# Designing an antibody Fv against FlgK

Target, the bacterial flagellar hook-associated protein FlgK: MISSVNSTVSALQAYKTQMAVTSNNVANVNTEGFKKSKASLKEGNNGEVQVDVNRVNTPGHRYQELEDDKLVTKETSNVDLAEEFPQMMTTQHAYEANMKVLQAHDQILGTTLDILG

Starting binder, an antibody Fv: VH: DVQLQESGPSLVKPSQTLSLTCSVTGDSITSLFWSWIRKFPGNRLEYMGFVSFTGNTNYNPSLKSRISITRDTSKNQYYLDLNSVTTEDTATYYCANLLLDYWGQGTLVTVSA VL: DIVLTQSPATLSVTPGNSVSLSCRASQSISNYLHWYQQKSHESPRLLIKYAKTLESGIPSRFSGSGSGTDFTLSINSVETEDFGMYFCQQVYVPPSTFGGGTKLEIK

Computed backbone of the complex, before any changes:
């Protein structure tokens, strides 16, 4: 019982971190030289969800642009929106599902106390 | 139960800024992503953009720099500003969460001289 | 932008019959497609998510199939409450885009 609630709370925290990372990557898709981060979820020994955030240093595409009458080499971000957007959607869906589980636990405990009282 | 409600003017003149408010009840706007969608005459839907719970935004490129989505967490509201409107911006505007499982009722905005 | 093409544009059906609505994507979107219903004077309602998953509270006569570029919404034994517009949406790449819609009307 307690470990099920703890794993739900840790999952919510991990999903929120993952959504924050993906929204930051999406916001920076057009930022020169930006390197995306990746949130990886792992199960801990007690069933809790752990999150590990790492920078991905894969280079973006290089291009040249005229600045102050000279050519400069610039680099796109390494963000791939086809990776980020679906992950953001599915992570938010998982977040909402776990919130419903937590809310059901709270309602069940409240109902049980009323019956016992 | 999450509920969303659009408010704002129903008539806007060309070249002005269309400003709409979405009031959210039943959840905090700091916990999710929030969107604006519009439906043109002729039943064409357009996803306009979203704002994240961290304040990051993503806008449809067709709207370029005309669109701004902002929020006021103390009022639990988020906003749409669309600059330099034309008659082509006449549409029913909806607020919704990112997953589009919760929608406002929609508000018709007519752009007319 | 990913273009979603819905066909037919209008589908006339007698209640009790079954129908299928088509949505085709201009490129592969895996299973990242949602289906919506919009009745007159109402907001859109999510029916199917991720091509096949029925949203909670939606009748089981609705089902979705397909992946990649070709997707289908099926309605077994259409009821009078089912008439209205149906839209598909891709959630694969921003900007998210919608199909042009299929109007389901009484024959």
């Amino acid at each position: 019982m307690i470990s099920s609630v703890n794993s739900t709370v840790s999952a919510l925290q991990a999903y929120k971190t993952q959504m924050a990372v993906t929204s930051n990557n999406v916001a920076n898709v057009n930022t020169e030289g930006f390197k995306k981060s990746k949130a990886s979820l792992k199960e801990g020994n007690n069933g809790e969800v752990q999150v590990d955030v790492n920078r991905v240093n894969t280079p973006g595409h290089r291009y040249q642009e005229l600045e102050d009458d000279k050519l400069v080499t610039k680099e796109t971000s390494n963000v791939d929106l086809a990776e980020e957007f679906p992950q953001m959607m599915t992570t938010q869906h998982a977040y909402e599902a776990n919130m419903k589980v937590l809310q059901a636990h709270d309602q069940i405990l409240g109902t049980t106390l009323d019956i016992l009282g | 139960d999450v509920q969303l409600q659009e408010s704002g003017p129903s008539l806007v003149k060309p070249s002005q800024t269309l400003s709409l408010t979405c009031s959210v009840t039943g959840d905090s706007i700091t916990s999710l992503f929030w969107s604006w969608i519009r439906k043109f005459p002729g039943n064409r839907l357009e996803y306009m953009g979203f704002v994240s719970f961290t304040g990051n935004t993503n806008y449809n490129p067709s709207l370029k720099s005309r669109i701004s989505i902002t929020r006021d967490t103390s009022k639990n509201q988020y906003y749409l500003d669309l600059n330099s409107v034309t008659t082509e911006d006449t549409a029913t505007y909806y607020c919704a969460n990112l997953l589009l499982d919760y929608w406002g009722q929609g508000t018709l905005v007519t752009v007319s001289a | 932008d990913i273009v979603l093409t819905q066909s037919p544009a209008t589908l006339s059906v007698t209640p009790g019959n079954s129908v299928s609505l088509s949505c085709r994507a201009s490129q592969s979107i895996s299973n990242y497609l949602h289906w919506y219903q919009q009745k007159s004077h109402e907001s859109p309602r999510l029916l199917i998510k991720y091509a096949k998953t029925l949203e909670s509270g939606i009748p089981s006569r609705f089902s979705g199939s397909g992946s990649g570029t070709d997707f289908t919404l099926s309605i077994n034994s259409v009821e009078t409450e089912d008439f209205g517009m149906y839209f598909c949406q891709q959630v694969y790449v921003p900007p998210s885009t919608f199909g042009g819609g299929t109007k389901l009307e009484i024959k």

The site is helical, with one stretch running from Tyr15 to Ala27 and another from Leu81 to Gln103. It combines nonpolar side chains, such as Val26, Phe85, Met88 and Met89, with polar ones, such as Ser23, Gln92, His93 and Glu96. Binder residues carry H: or L: for the heavy or light chain and are numbered sequentially along each chain, not by an antibody scheme. Residues without a prefix belong to the target.

All structures and binding effects here come from computation, not measurement. Each trial modifies the reference, the best design so far, and is compared with it.

## 1. L:Y92H

In the L:Y92H variant, predicted recognition of the target is much poorer than in the reference. L:Tyr92, in CDR-L3, lies against Ala82 and Pro86, whereas the histidine variant cannot be placed reliably on the target. A smaller, more polar ring is probably a poor cover for this nonpolar patch.

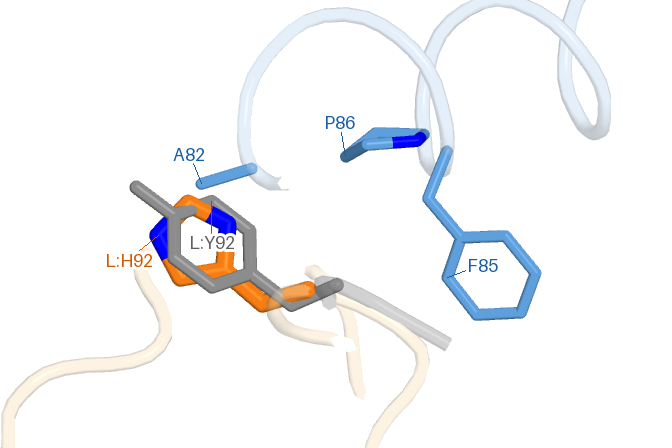
L:Y92H beside Ala82, Phe85 and Pro86, with the old side chain gray, the new one orange and target residues blue, as in all close-ups. Dashes in these pictures mark polar contacts in a single prediction; the text follows the consensus of the predictions, so the two can differ.

## 2. L:Y32D, L:Y92R and L:P94I

The predicted outcome of L:Y32D, L:Y92R and L:P94I for engagement of the target is a large loss. In the reference, the two tyrosines share Pro86, and L:Pro94 rests on Leu81 and Phe85. The variant has no dependable bound structure. Putting charges beside a nonpolar surface may be costly, but the three effects cannot be separated.

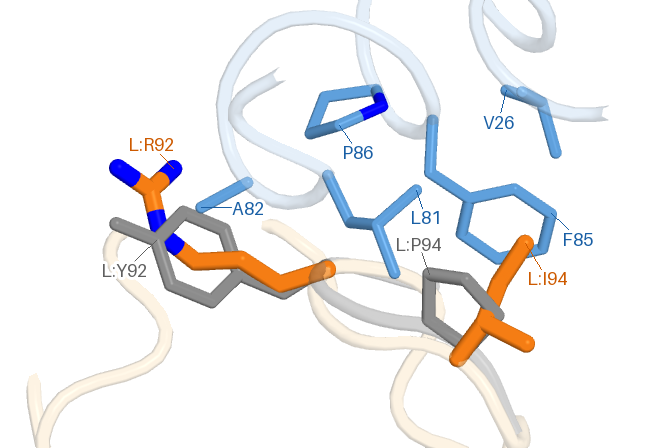
L:Y92R and L:P94I laid onto the reference pose, near Leu81, Ala82, Phe85 and Pro86.

## 3. H:F53L, H:N56Y and L:Y50L

Due to H:F53L, H:N56Y and L:Y50L, the modelled interaction is undermined. H:Phe53 covers Lys16, Met19 and Ala20, H:Asn56 hydrogen-bonds to Ser23, and L:Tyr50 meets Thr90 and His93. How the variant sits is uncertain. Leucines offer less flat surface than the rings they replace, and tyrosine may be too long to keep the Ser23 bond.

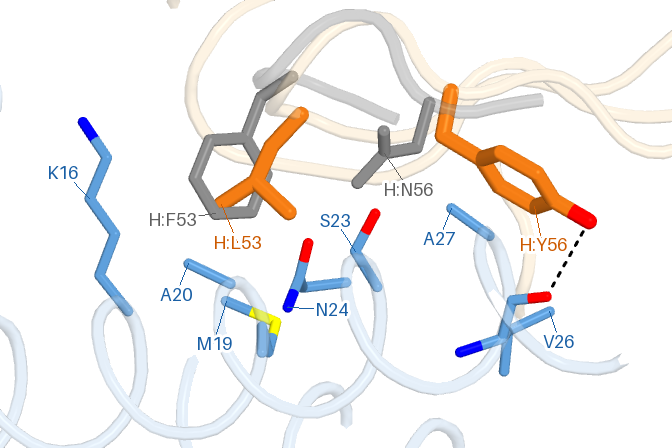
H:F53L and H:N56Y with Lys16, Met19, Ala20, Ser23 and Ala27.

## 4. H:F50L, H:N97D and L:S96H

Taken as a whole, the variant with H:F50L, H:N97D and L:S96H may well bind much less tightly than the reference, according to the prediction. H:Phe50 contacts Met88, while H:Asn97 and L:Ser96 only graze Glu96 and Phe85, respectively. No clear binding arrangement emerges. Possible causes include the lost ring, a negative charge near Glu96 and crowding beside Phe85.

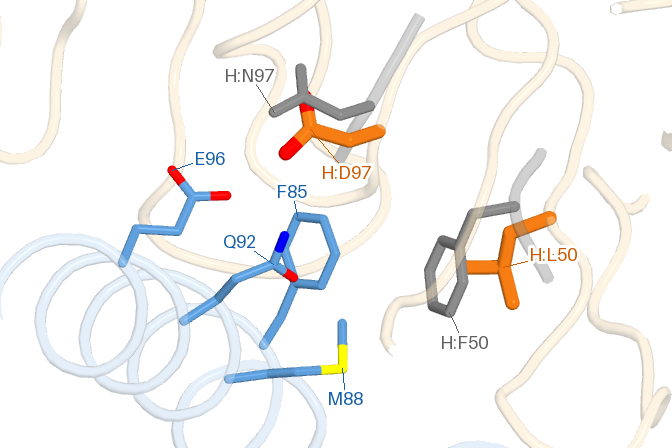
H:F50L and H:N97D laid onto the reference pose, near Phe85, Met88, Gln92 and Glu96.

## 5. H:L98Y, L:V91G and L:Y92M

Modelling suggests that, upon H:L98Y, L:V91G and L:Y92M, the binder loses much of its affinity. H:Leu98, in CDR-H3, nestles among Met88, Met89 and Gln92, with L:Val91 also on Met89 and L:Tyr92 on Ala82 and Pro86. The new contacts cannot be read with confidence. Tyrosine might overfill the central space, while glycine and methionine might leave CDR-L3 too flexible.

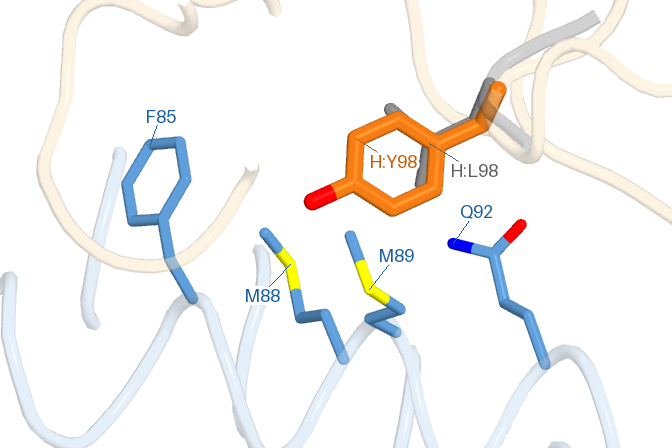
H:L98Y among Phe85, Met88, Met89 and Gln92.

## 6. H:N58Y, L:V93T and L:P94L

With H:N58Y, L:V93T and L:P94L, the predicted association with the target seems to improve greatly. H:Tyr58 keeps the asparagine's contact with Val26. L:Thr93 stays against Ala82 and adds a hydrogen bond to its backbone, which a valine side chain cannot make. L:Leu94 retains Leu81 and Phe85 and also reaches Val26.

Nearby, L:Val91 gains Phe85 and L:Tyr92 leaves Pro86. Fuller nonpolar packing and the new bond plausibly explain the gain, though no single change can be credited. This variant becomes the reference.

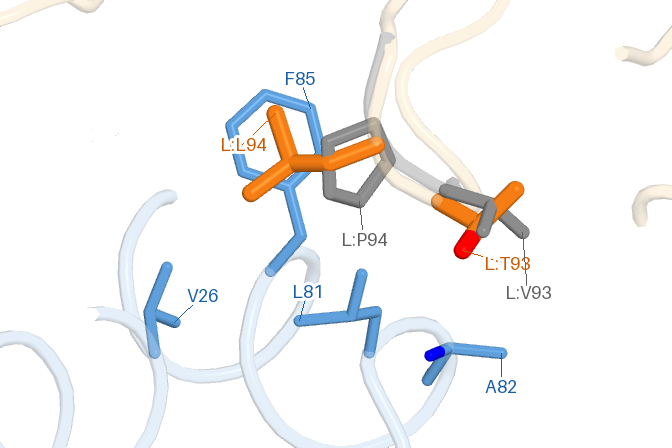
L:P94L and L:V93T against Val26, Leu81, Ala82 and Phe85.

## 7. H:F33L, H:F53R and H:L98D

In the variant with H:F33L, H:F53R and H:L98D, predicted recognition is far poorer than in the reference. H:Phe33 spans Met19, Ser23 and Met88, H:Phe53 lies by Lys16, and H:Leu98 sits against Met88 and Met89. The variant's position is unresolved. Aspartate would bury a charge among methionines and arginine would approach a lysine, so either could be responsible.

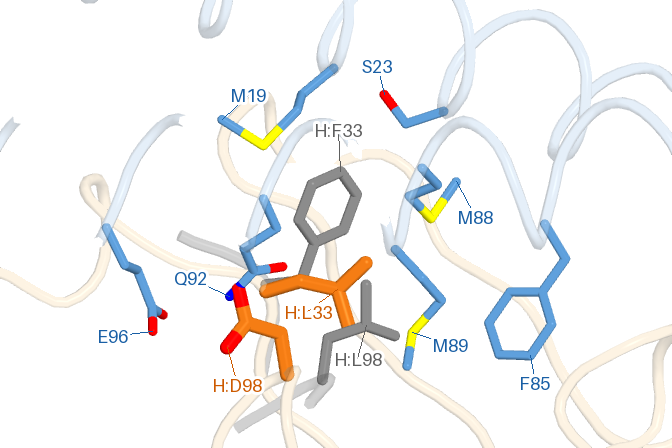
H:L98D and H:F33L laid onto the reference pose, near Met19, Ser23, Met88, Met89 and Gln92.

## 8. H:L98W, H:L99Y and L:L94M

The computed outcome of H:L98W, H:L99Y and L:L94M for target engagement is a heavy loss. The two CDR-H3 leucines together cover Met88, Met89, Gln92 and His93, and L:Leu94 bridges Val26, Leu81 and Phe85. Modelling gives no trustworthy complex. The replacements remain largely hydrophobic, which points to size or shape as the likelier problem.

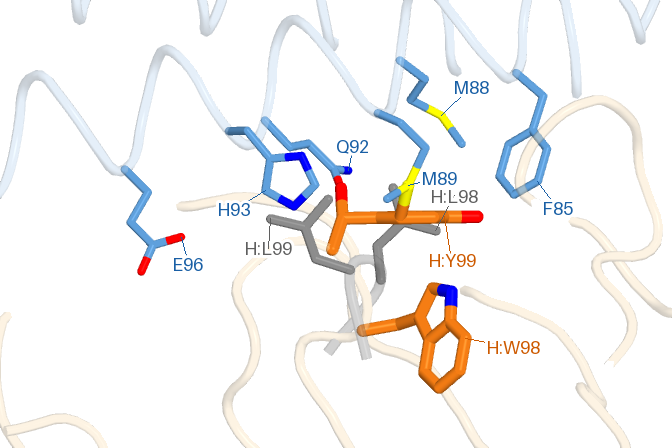
H:L99Y and H:L98W near Met88, Met89, Gln92 and His93.

## 9. H:T54Y, H:N97H and L:Y50N

Due to H:T54Y, H:N97H and L:Y50N, the predicted interaction is severely undermined. H:Tyr54 settles on Ala20, and H:His97 hydrogen-bonds to Gln92 and Glu96, where the old side chains made only glancing contact. However, L:Asn50 gives up the tyrosine's packing and hydrogen bond with His93, and the backbone of H:Thr30 loses its bond to Lys16. The added contacts apparently fail to compensate.

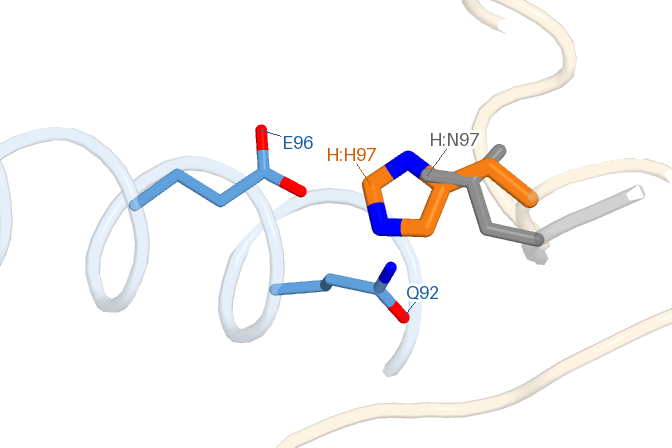
H:N97H beside Gln92 and Glu96.

## 10. H:F50Y, H:N56T and L:T93F

Taken together, H:F50Y, H:N56T and L:T93F may well make the binder hold less tightly than the reference in the prediction. H:Tyr50 still meets Met88, and H:Thr56 keeps the hydrogen bond to Ser23, though with less packing there. L:Phe93 touches Ala82 but cannot bond to its backbone. That missing bond may contribute to the decline, which comes despite new contacts with Met89, Thr90 and Glu96 elsewhere.

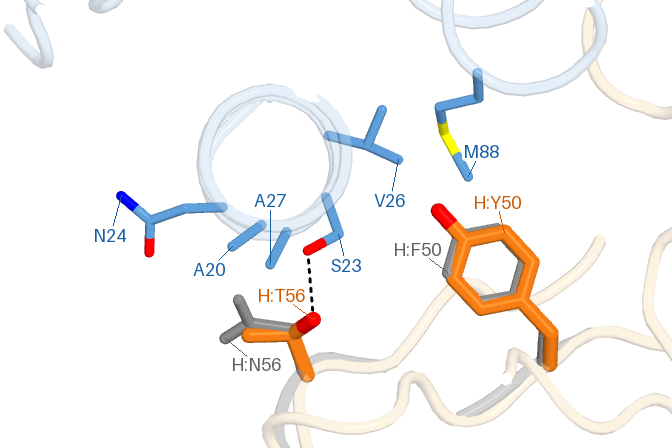
H:N56T and H:F50Y with Ser23, Val26, Ala27 and Met88.

## 11. L:L94I

Modelling suggests that, upon L:L94I, the binder loses a great deal of affinity. Isoleucine keeps Val26 and Phe85 but misses Leu81, and L:Val91 also loses Phe85. The two isomers are equally large and similarly hydrophobic, so shape is the likely cause: isoleucine branches nearer the backbone and seems to fill this recess less well.

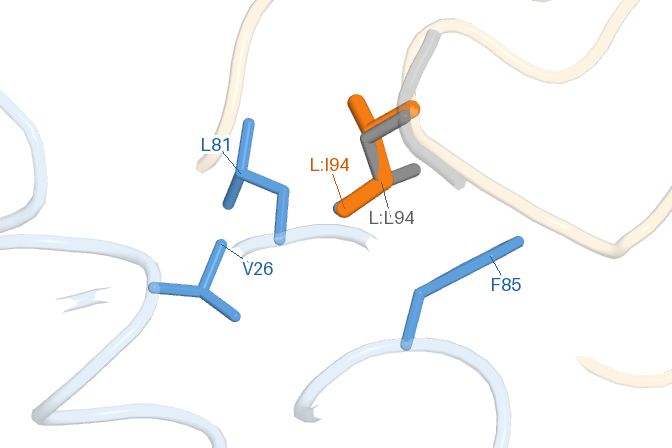
L:L94I facing Val26, Leu81 and Phe85.

## 12. H:I29L

With H:I29L, the modelled association seems to improve. H:Ile29, in CDR-H1, has no lasting target contact, whereas leucine reaches Met99 and its backbone hydrogen-bonds to Tyr95. H:Asp27 gains a bond to Gln103. H:Thr30 trades its backbone bond from Lys16 to Gln92 and meets Met99, while H:Leu32 stops packing against Gln92.

The change appears to reseat the loop along the helix, so the benefit may be partly indirect. H:I29L is carried forward.

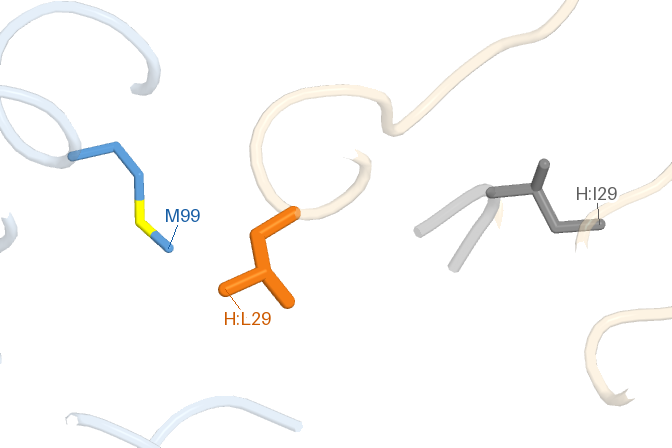
H:I29L near Met99, with the earlier binder laid onto the new pose.

## 13. H:F33T, H:F50T and L:S96L

In the variant with H:F33T, H:F50T and L:S96L, computed recognition is much poorer than in the reference. Both phenylalanines contact Met88, and L:Ser96 now lies against Phe85. The variant finds no convincing placement. Removing both rings at once may leave Met88 poorly covered, or leucine may crowd Phe85. The trial does not show that each ring is needed.

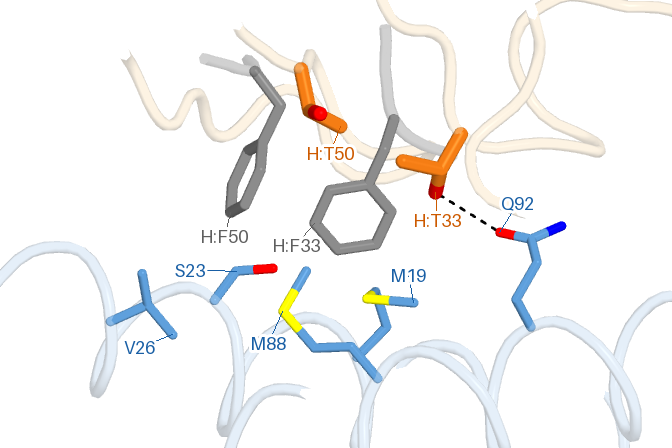
H:F33T and H:F50T near Met19, Ser23, Val26 and Met88.

## 14. L:Y92F

The predicted outcome of L:Y92F for engagement is essentially no change, and the reference stays as it is. Phenylalanine rests on Ala82 just as tyrosine does. Together with the histidine result in trial 1, this suggests that the six-membered ring matters and its hydroxyl is dispensable.

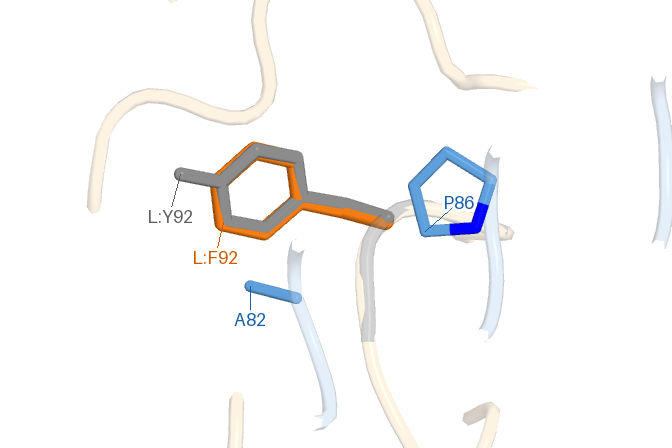
L:Y92F beside Ala82 and Pro86.

## 15. L:Y92M, L:T93Y and L:L94R

Due to L:Y92M, L:T93Y and L:L94R, the modelled interaction is badly undermined. These changes replace the ring on Ala82, the threonine bonded to its backbone and the leucine among Val26, Leu81 and Phe85. With the bound structure uncertain, a charge in that nonpolar recess is only one plausible explanation.

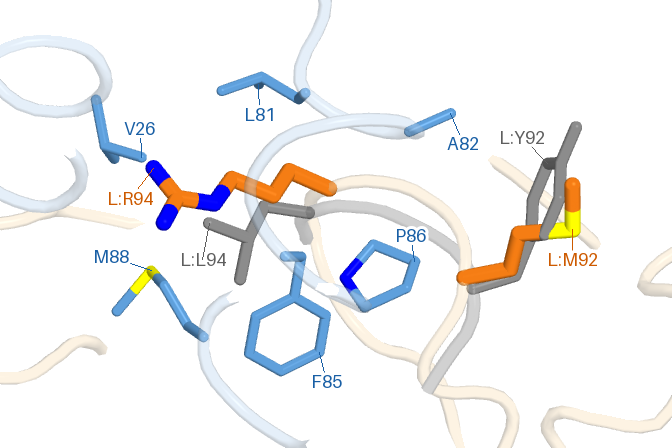
L:L94R and L:Y92M laid onto the reference pose, near Val26, Leu81, Ala82 and Phe85.

## 16. H:T30R, H:F33A and L:Y92F

Taken as a whole, the variant with H:T30R, H:F33A and L:Y92F may well bind more tightly than the reference, as modelled. H:Arg30 keeps the backbone bond to Gln92 and the Met99 contact. Its longer side chain also hydrogen-bonds to Gln103 and lies along Lys100, despite their like charges. H:Ala33 gives up the ring's contacts with Met19, Ser23 and Met88 and merely brushes Gln92. L:Phe92 stays on Ala82.

H:Leu32 gains a backbone bond to Gln92, and H:Phe50 reaches Val26. Lost are the H:Leu29 bond to Tyr95 and the contacts of H:Leu98 with Met89 and L:Ser96 with Phe85. Since L:Y92F is neutral alone, the gain probably comes from one or both heavy-chain changes. All three are carried forward.

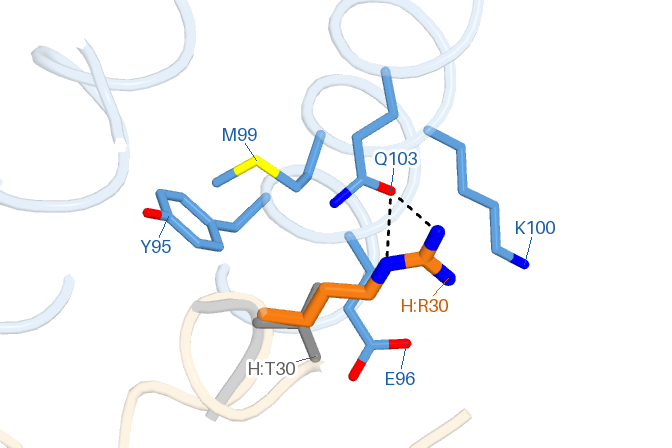
H:T30R with Tyr95, Glu96, Met99, Lys100 and Gln103.

## 17. H:R30T, H:A33D and L:L94P

Modelling suggests that, upon H:R30T, H:A33D and L:L94P, the binder loses affinity sharply. H:Thr30 bonds to Lys16 through its backbone, abandoning the arginine's contacts from Gln92 to Gln103. H:Asp33 bonds to Gln92, but L:Pro94 falls short of Val26. H:Asp27 loses Gln103, and H:Leu32 moves from Lys16 and Met19 to Glu96. Despite some added CDR-H3 contacts, both ends of the interface appear less well anchored.

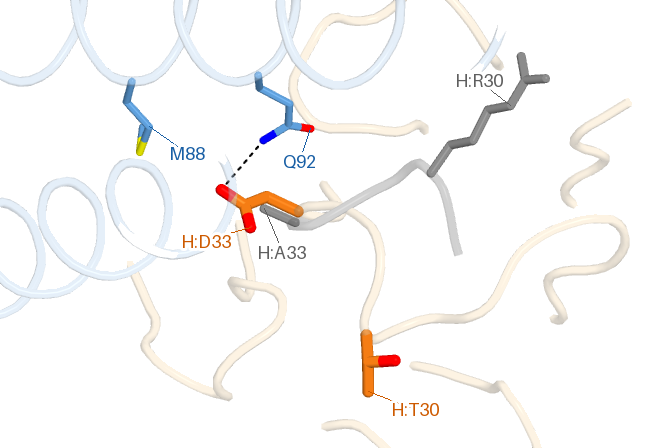
H:R30T and H:A33D near Met88 and Gln92, with the earlier binder laid onto the new pose.

## What the target wants

The best design overall comes from trial 16: VH: DVQLQESGPSLVKPSQTLSLTCSVTGDSLRSLAWSWIRKFPGNRLEYMGFVSFTGNTYYNPSLKSRISITRDTSKNQYYLDLNSVTTEDTATYYCANLLLDYWGQGTLVTVSA VL: DIVLTQSPATLSVTPGNSVSLSCRASQSISNYLHWYQQKSHESPRLLIKYAKTLESGIPSRFSGSGSGTDFTLSINSVETEDFGMYFCQQVFTLPSTFGGGTKLEIK

It carries H:I29L, H:T30R, H:F33A, H:N58Y, L:Y92F, L:V93T and L:P94L. It is predicted to bind far better than the starting Fv, and its interface is modelled with confidence.

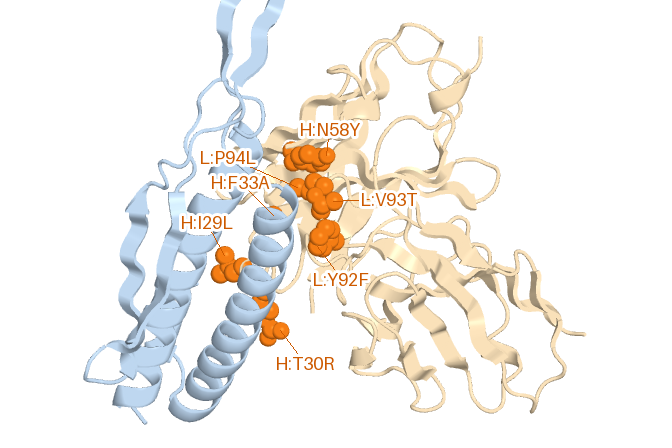
The final complex, with the target pale blue, the binder pale orange and side chains that differ from the start as orange spheres.

The predictions favor close-fitting nonpolar side chains at the core: leucine at L:94 for Val26, Leu81 and Phe85, and leucines at H:98 and H:99 for Met88, Met89 and Gln92. They favor phenylalanine or tyrosine at L:92, and leucine over isoleucine at H:29.

Other preferences rest on combined changes and are less certain. These include rings at H:50, H:53, H:58 and L:50, and hydrogen bonds from L:Thr93 to the Ala82 backbone, H:Asn56 to Ser23, and H:Asp27 and H:Arg30 to Gln103. H:33 can be as small as alanine, at least alongside H:Arg30.

The predictions weigh most clearly against histidine at L:92 and isoleucine at L:94. They also discourage charges facing the nonpolar patches, bulky rings at H:98 and H:99, and removing several aromatic contacts at once.